Editing a nanobody against a tetracyclin repressor-like protein

The target is the tetracyclin repressor-like C-terminal domain-containing protein from Micromonospora sp. KC213.

Target sequence: MFVDVGEGGQPALSVLLRAAPTHGDATERLQGVFDRQFLPVFRAAYPDQPDIDQRAALVFSQTIGMAYCRYLLRLEPLASMDKNAVHQAIAGVIRHFLTEPIAGPASDSM

Starting nanobody, numbered sequentially along its chain: DVQLVESGGGLVQPGGSLRLSCAASESIKDVPLMAWYRQGPGEQRELVAVIKSDGSTNYADSVKGRFTISRDNAKNMVYLLMSNLRPEDTAVYYCNRGLFSPWGQGTQVTVSS

Predicted starting complex, target first:
Amino acid sequence: MFVDVGEGGQPALSVLLRAAPTHGDATERLQGVFDRQFLPVFRAAYPDQPDIDQRAALVFSQTIGMAYCRYLLRLEPLASMDKNAVHQAIAGVIRHFLTEPIAGPASDSM
Amino acid sequence: DVQLVESGGGLVQPGGSLRLSCAASESIKDVPLMAWYRQGPGEQRELVAVIKSDGSTNYADSVKGRFTISRDNAKNMVYLLMSNLRPEDTAVYYCNRGLFSPWGQGTQVTVSS
């Protein structure tokens, strides 16, 4: 799964997520992960997309939300769903945020 | 669980070439982004190259024209062809999906002057 909360050589994502509501240092580390690891690949992949930072943040939030609910909170039925089915569903959401209009307060309607 | 295993590193002289390989344990055809990163001694990990599912690519300025990223979805492989290597390319090279995937062990590339 592209959101693996293992305990390898990096701070485990699960530790950061558990600490973030109560520790500002964990929040700063998560911001650093977004700024240094996550966002640059999206900027590099979509260099002509003016709202890519916002889109990447939305993708990040969905990835974090799935990991939090599935692996930390272990909410059912998500925790027991087949990993490939979850991956496929989340991939669809990611594609949506990267390819479709994002609603907002911009001057353009639609 | 997609595991990514890097290989193909080694010791090479300046001006030489290497091809790094990244083997995925599951299909990568629907993964939106695959990327190579590198981390030199005492440095932060940096993005080197990215390839999208449609095959389009982008590169860090430091490697443009010398490195080529490619993917083979049938073999679940991502490659980094490195040409005209320089001592500053010395690093551990990592393959990743650009998301919260665990980092592999990487593969060491050493360009000795």

All structures and outcomes here are computed predictions, and none has been confirmed by experiment.

1. The nanobody first receives N58→V, R97→I and P102→Y. N58 and R97 hydrogen-bond to the target backbone at A44 and M1, while P102 has no steady partner. Against the starting sequence, the variant ranks about equally for predicted binding, so the start remains the working design. Both bonds disappear, but V58 rests on target A44 and Y102 meets target M1, which may compensate.

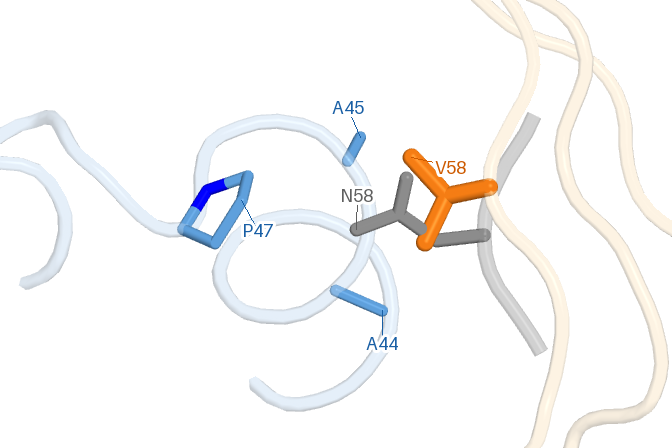
N58→V is shown with the old side chain in gray, the new one in orange, and target A44, A45 and P47 in blue. In every panel, a dashed line is a polar contact in that particular model; the text counts only contacts that most of the models share.

2. Next come E26→T, V50→Y, G98→Y and S101→L. V50 sits against target A44 and A45, and the other three only graze the target. With these edits, the modelled complex is weaker, and they are dropped. No reliable binding arrangement emerges, so there are no contacts to explain the loss.

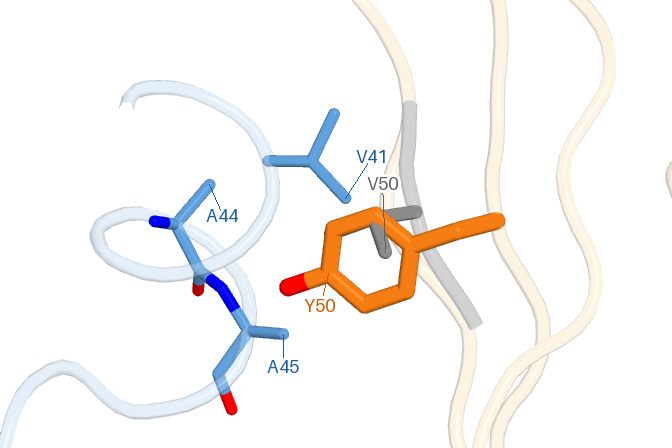
V50→Y is shown beside target V41, A44 and A45.

3. This step combines V50→W, R97→W, F100→W and S101→L. Of the old residues, F100 reaches the most widely, touching target L13, V33, F60, T63 and I64. Predicted affinity decreases, and the working design stays. The nanobody's placement is uncertain, though three tryptophans may be more bulk than this surface accepts.

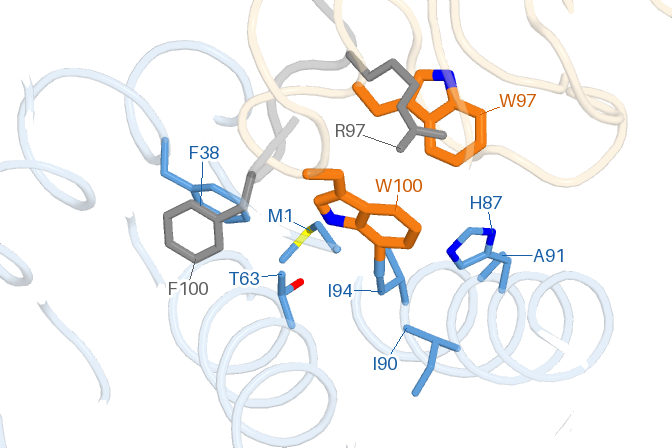
F100→W and R97→W appear with target M1, F38, T63 and I94.

4. The edits L99→V, S101→R and P102→E all fall in CDR3, the third binding loop. L99 lies against target F38 and F42, and S101 brushes target M1 and F2. Compared with the working design, the variant ranks about the same for predicted binding and is not kept. V99 touches target F42 and I94, and R101 bonds to the backbone of target Q37. The shifted nanobody loses several F100 contacts, so gains and losses may cancel.

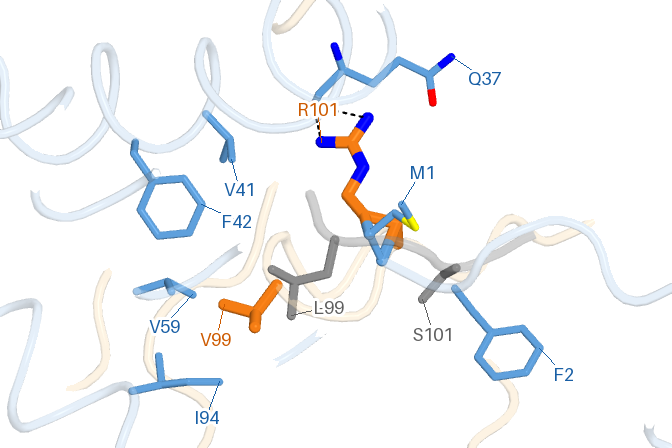
L99→V and S101→R appear with target Q37, F42 and I94.

5. Here the edits are D30→N, L33→P, G98→L and S101→N. L33, in CDR1, nestles against target V41, F42 and A45, while the others make only glancing contact. Once they are introduced, the predicted complex is weaker, so none is retained. There is no trustworthy structure to inspect, but proline could both remove leucine's hydrophobic reach and distort the backbone.

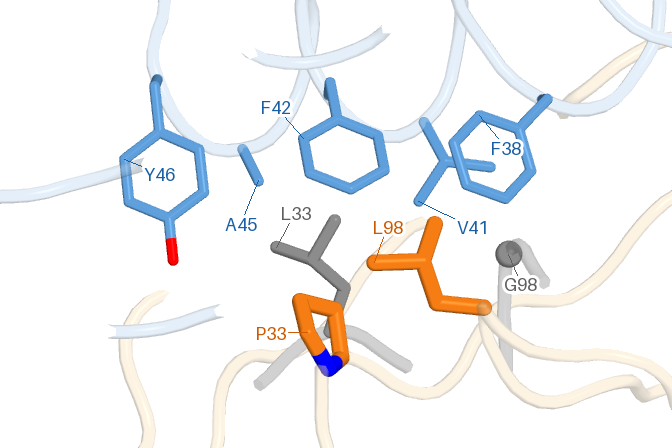
L33→P and G98→L are shown near target F38, V41, F42 and A45.

6. This step tries D30→N, N58→L, L99→Y and F100→T. N58 supplies the bond to target A44, and L99 and F100 cover hydrophobic target residues including F38 and F60. Computed affinity falls, leaving the working design unchanged. The binding geometry is unresolved, although threonine may be too small and polar to replace the phenylalanine.

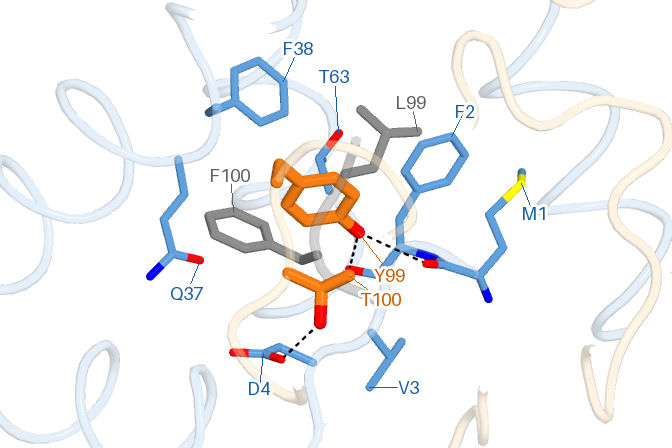
F100→T and L99→Y appear with target Q37, F38 and T63.

7. The next set is D30→Y, P32→I, K52→R and F100→L. P32 touches target I94, K52 bonds to the backbone of target A45, and F100 occupies its hydrophobic patch. Benchmarked against the working design, the variant ranks lower for predicted binding and is set aside. Without a dependable placement, the cause remains unclear.

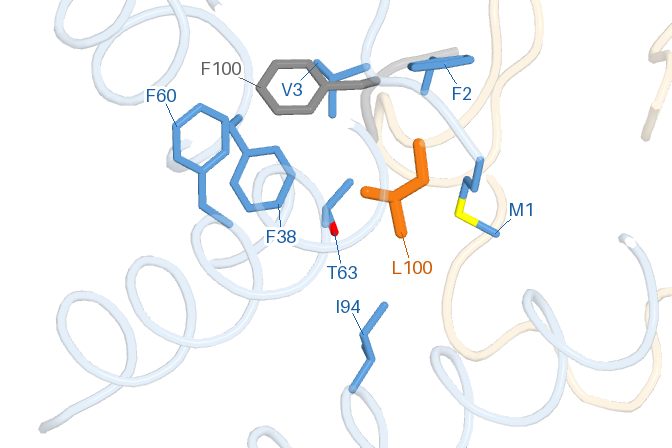
F100→L is shown among target F38, F60 and T63.

8. Now the edits are D30→N, S53→D, L99→G and F100→L. D30 grazes target R95, S53 has no steady partner, and L99 and F100 provide CDR3's hydrophobic contacts. With these changes, the modelled complex is tighter, and the variant becomes the working design. The nanobody shifts, setting L100 against target F38, F60 and T63, and N30 against target H87, Q88 and A91. Its framework residue Y37 also bonds to the backbone of target Q37. A flexible glycine may help the loop settle, though no edit is isolated. F100→L and D30→N both appeared in losing sets, so their company seems to matter.

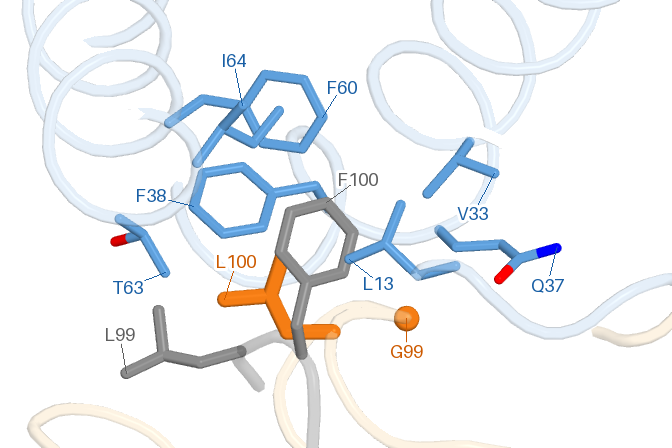
F100→L and L99→G appear with target Q37, F38, F60 and T63.

9. This step makes E26→L, V50→A, N58→D and R97→K. E26 forms a salt bridge with target K83, V50 covers target V41, A44 and A45, and N58 bonds to that same A44. Predicted affinity decreases, and the edits are discarded. L26 moves onto target N84 and H87, while A50 only skims target V41. Losing a charge pair, a backbone bond and hydrophobic cover probably outweighs new bonds such as K97's to target H87.

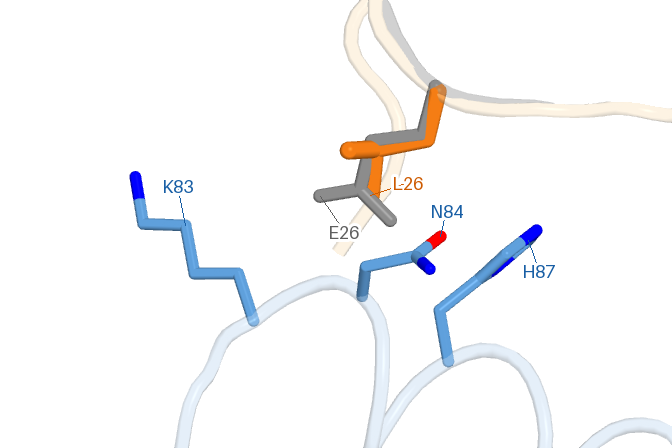
E26→L is shown near target K83, N84 and H87, with the old binder laid onto the new pose.

10. Next are N30→F, G98→W and G99→A. N30 lies along target H87, Q88 and A91, G98 shares a backbone hydrogen bond with target F38, and G99 makes little contact. The variant ranks about level with the working design for predicted binding and is not adopted. W98 reaches target F38 and I94, but the backbone bond goes, as does nanobody Y37's bond to target Q37. That looks like an even trade.

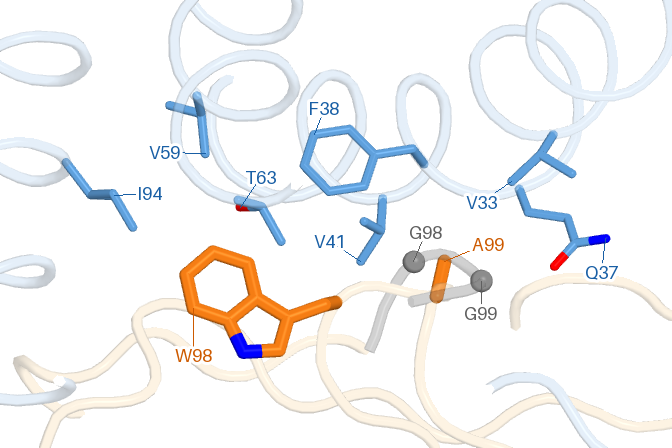
G98→W and G99→A appear with target Q37, F38 and I94.

11. The edits here are D53→T, G98→S, G99→V and P102→M. G98 holds its bond to target F38, while the others touch the target only lightly. When they are introduced, the predicted complex is weaker, so the working design stands. S98 finds target F42 and V99 finds target I94, but the nanobody shifts and its N30 leaves target H87, Q88 and A91. That loss, together with the missing backbone bond, may explain the drop.

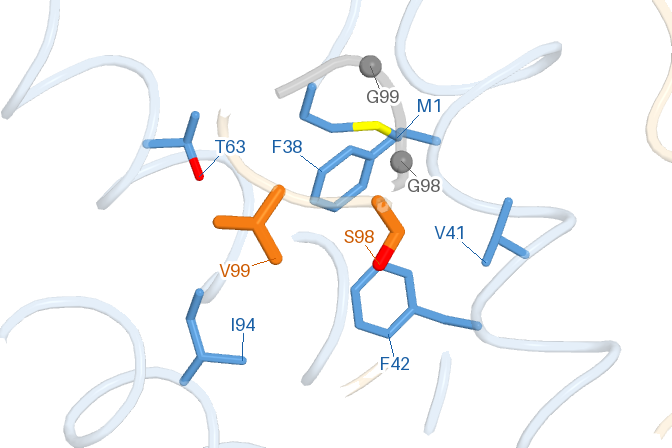
G98→S and G99→V are shown near target F38, F42 and I94, with the old binder laid onto the new pose.

12. This step brings V31→T, P32→I, G98→D and P102→K. P32 rests on target I94 and G98 bonds to target F38, while V31 and P102 contribute little contact. Predicted affinity increases, making this the working design. I32 spans target A91, I94 and R95, and nanobody G99 gains a backbone bond to target Q37. D98 only brushes the surface, and T31 and K102 have no steady partners. Isoleucine's broader hold on the helix is a plausible contributor, though it did not rescue step 7.

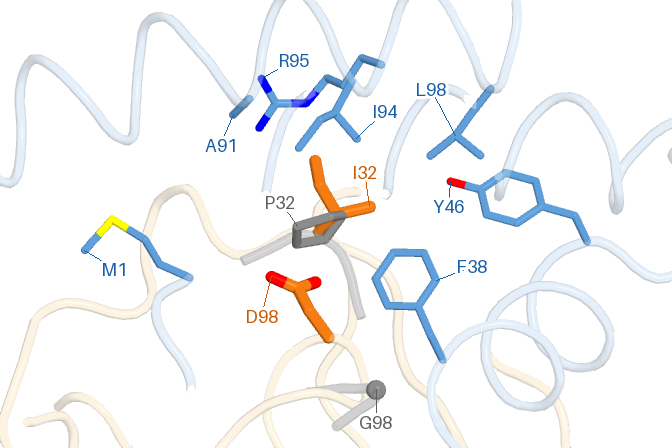
P32→I and G98→D appear with target F38, A91, I94 and R95.

13. Now come T31→H, L33→Q and D98→G. Of these, only L33 is firmly engaged, against target V41, F42 and A45. Set against the working design, the variant ranks far lower for predicted binding and is dropped. Q33 keeps target V41 and F42 but loses A45, while G98 recovers its backbone bond. A polar amide on a hydrophobic patch may be costly, though the contacts alone hardly explain so large a fall.

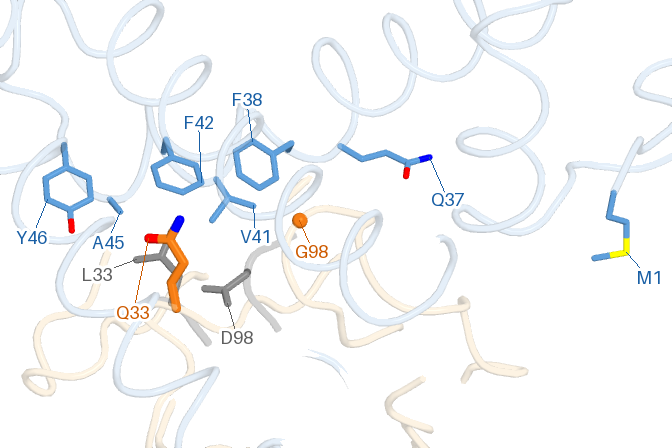
L33→Q and D98→G are shown with target F38, V41, F42 and A45.

14. The next combination is N30→Y, T31→V, K52→R and D98→F. N30 touches target H87 and Q88, K52 holds target A45 and Y46, and D98 skims target F38, V41 and F42. With these edits, the computed complex is weaker, and none carries forward. Y30 adds a bond to target Q88, R52 keeps lysine's contacts, and F98 settles on target F38 and F42. Nanobody G99 loses its bond and V50 loses target V41, but the contacts give no clear reason for the result.

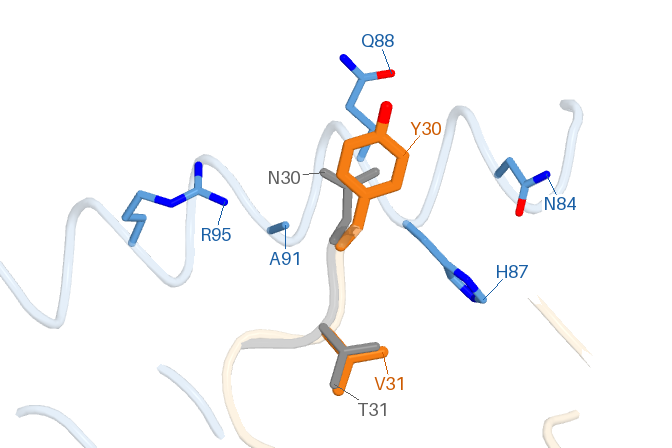
N30→Y and T31→V appear with target H87, Q88 and A91.

15. This step tests N30→L, L33→I, D53→M and L100→N. D53 now forms a salt bridge with target R95, and L100 lies against target F38 and F60. Expected affinity decreases, so the working design is unchanged. I33 keeps leucine's partners, but M53 cannot pair with the arginine's charge, and N100 leaves the aromatic rings for the backbone of target F2. Either loss could account for the decline.

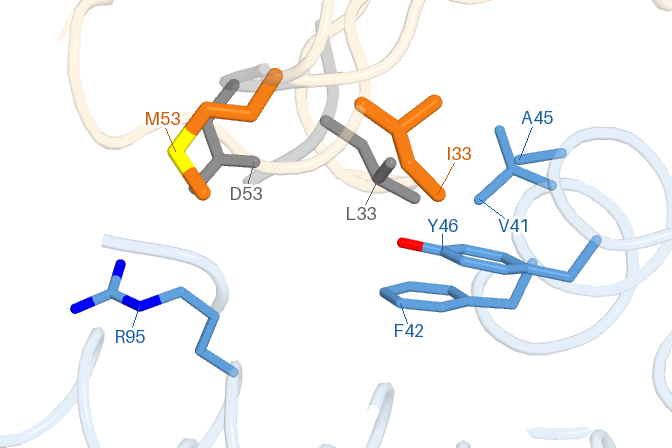
L33→I and D53→M are shown with target V41, F42, A45 and R95.

16. Four edits fall in CDR1: N30→Y, T31→K, L33→N and A35→G. N30 contacts target H87 and Q88, L33 fills its hydrophobic site, and A35 grazes target V41. Relative to the working design, the variant ranks far lower for predicted binding and is discarded. No credible arrangement is found, but as in step 13, a large drop accompanies a polar residue at nanobody position 33.

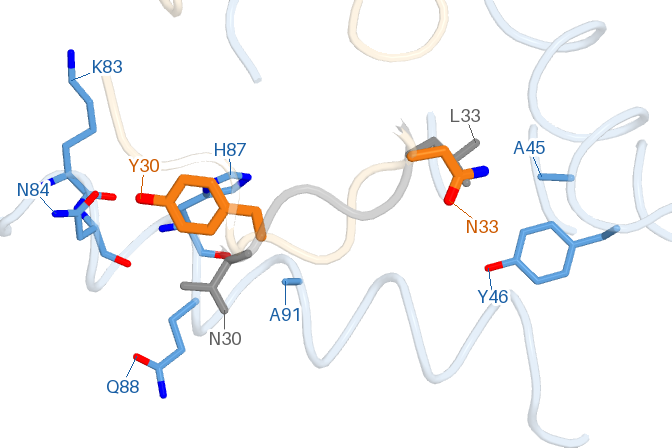
N30→Y and L33→N are shown near target A45, Y46, H87 and Q88, with the variant laid onto the earlier design's pose.

17. Here the edits are K52→R, S56→K and D98→Y. K52 bonds to the backbone of target A45, S56 has no steady contact, and D98 sits at the edge of target F38, V41 and F42. When they are introduced, the modelled complex is tighter, and the variant becomes the working design. Y98 presses against target F38, F42 and I94, while R52 keeps the same partners and K56 finds none. An aromatic ring probably suits this hydrophobic patch better than a carboxylate, although rings here brought no overall gain in steps 2, 10 and 14.

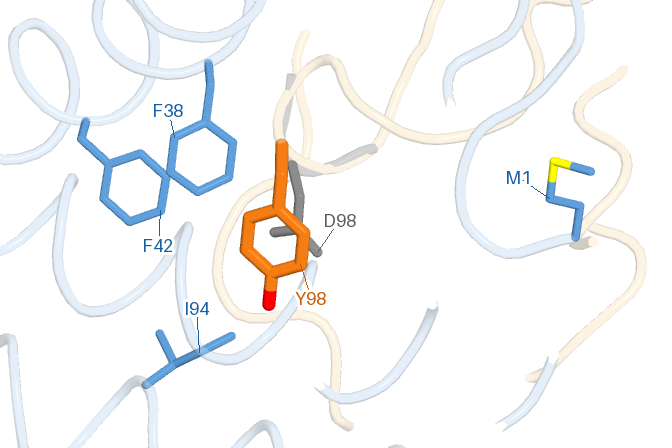
D98→Y appears with target M1, F38, F42 and I94.

18. Next come N30→F, N58→Y, Y98→F and G99→A. N30 touches target Q88, N58 bonds to target A44, Y98 reaches target F38, F42 and I94, and G99 grazes target Q37. Predicted affinity drops, and the edits are not kept. F98 no longer reaches target I94, Y58 loses the hydrogen bond, and nanobody V50 comes away from target A44 and A45. These losses probably outweigh the added contact from F30 and A99.

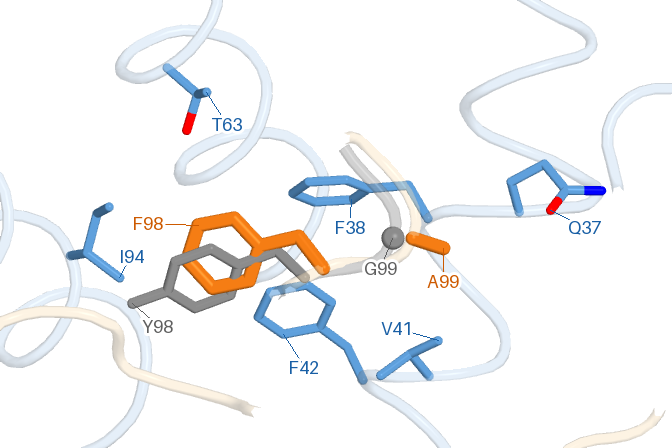
Y98→F and G99→A appear with target Q37, F38, F42 and I94.

19. This step combines E26→Q, L33→F, N58→D and G99→L. E26 pairs with target K83, L33 covers target V41, F42, A45 and Y46, and N58 bonds to target A44. Benchmarked against the working design, the variant ranks lower for predicted binding and is set aside. F33 keeps the same neighbors, but the salt bridge and N58's bond vanish, and nanobody I32 slides from target A91 and I94 to target L98. The lost polar links and displaced CDR1 contacts may both contribute.

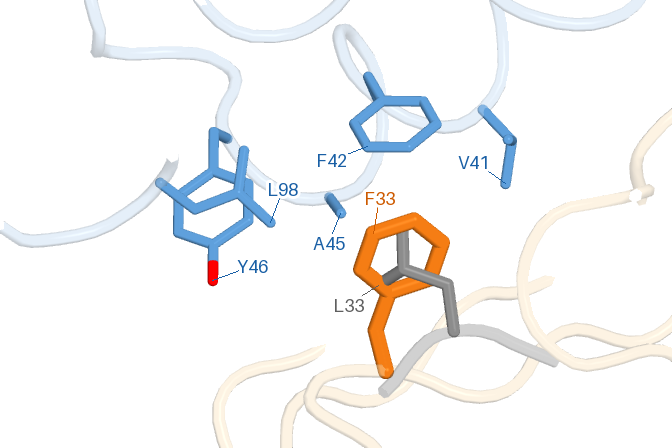
L33→F is shown with target V41, F42, A45, Y46 and L98.

The best design overall comes from step 17 and carries the edits accumulated in steps 8, 12 and 17. It ranks far above the start for predicted binding, and its interface is modelled with confidence.

Final sequence: DVQLVESGGGLVQPGGSLRLSCAASESIKNTILMAWYRQGPGEQRELVAVIRDDGKTNYADSVKGRFTISRDNAKNMVYLLMSNLRPEDTAVYYCNRYGLSKWGQGTQVTVSS

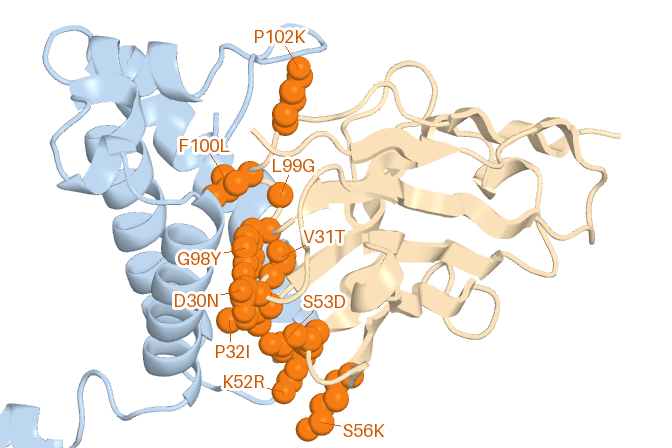
The whole final complex is shown with the target in pale blue, the binder in pale orange and the side chains that differ from the start as orange spheres.

What does this target want from a binder? Edits always came in groups, so each preference is an inference, but the predictions favor a hydrophobic center. Nanobody L33 covers target V41, F42, A45 and Y46, and I32 lies along target A91, I94 and R95. In CDR3, Y98 spans target F38, F42 and I94, and a flexible G99 leads to L100 against target F38 and F60. A compact V50 suits target A44 and A45.

Around that center, the predictions favor polar anchors. Acidic side chains at nanobody positions 26 and 53 pair with target K83 and R95, while nanobody Y37, R52 and N58 hydrogen-bond to the target backbone at Q37, A45 and A44, respectively.

The predictions disfavor sets that replace nanobody L33, above all with a polar residue. They also go against sets that resize V50, put a small polar residue or tryptophan at position 100, or remove either acidic anchor. Extra bulk alone is no dependable route to tighter predicted binding, since new contacts often come at the expense of existing ones.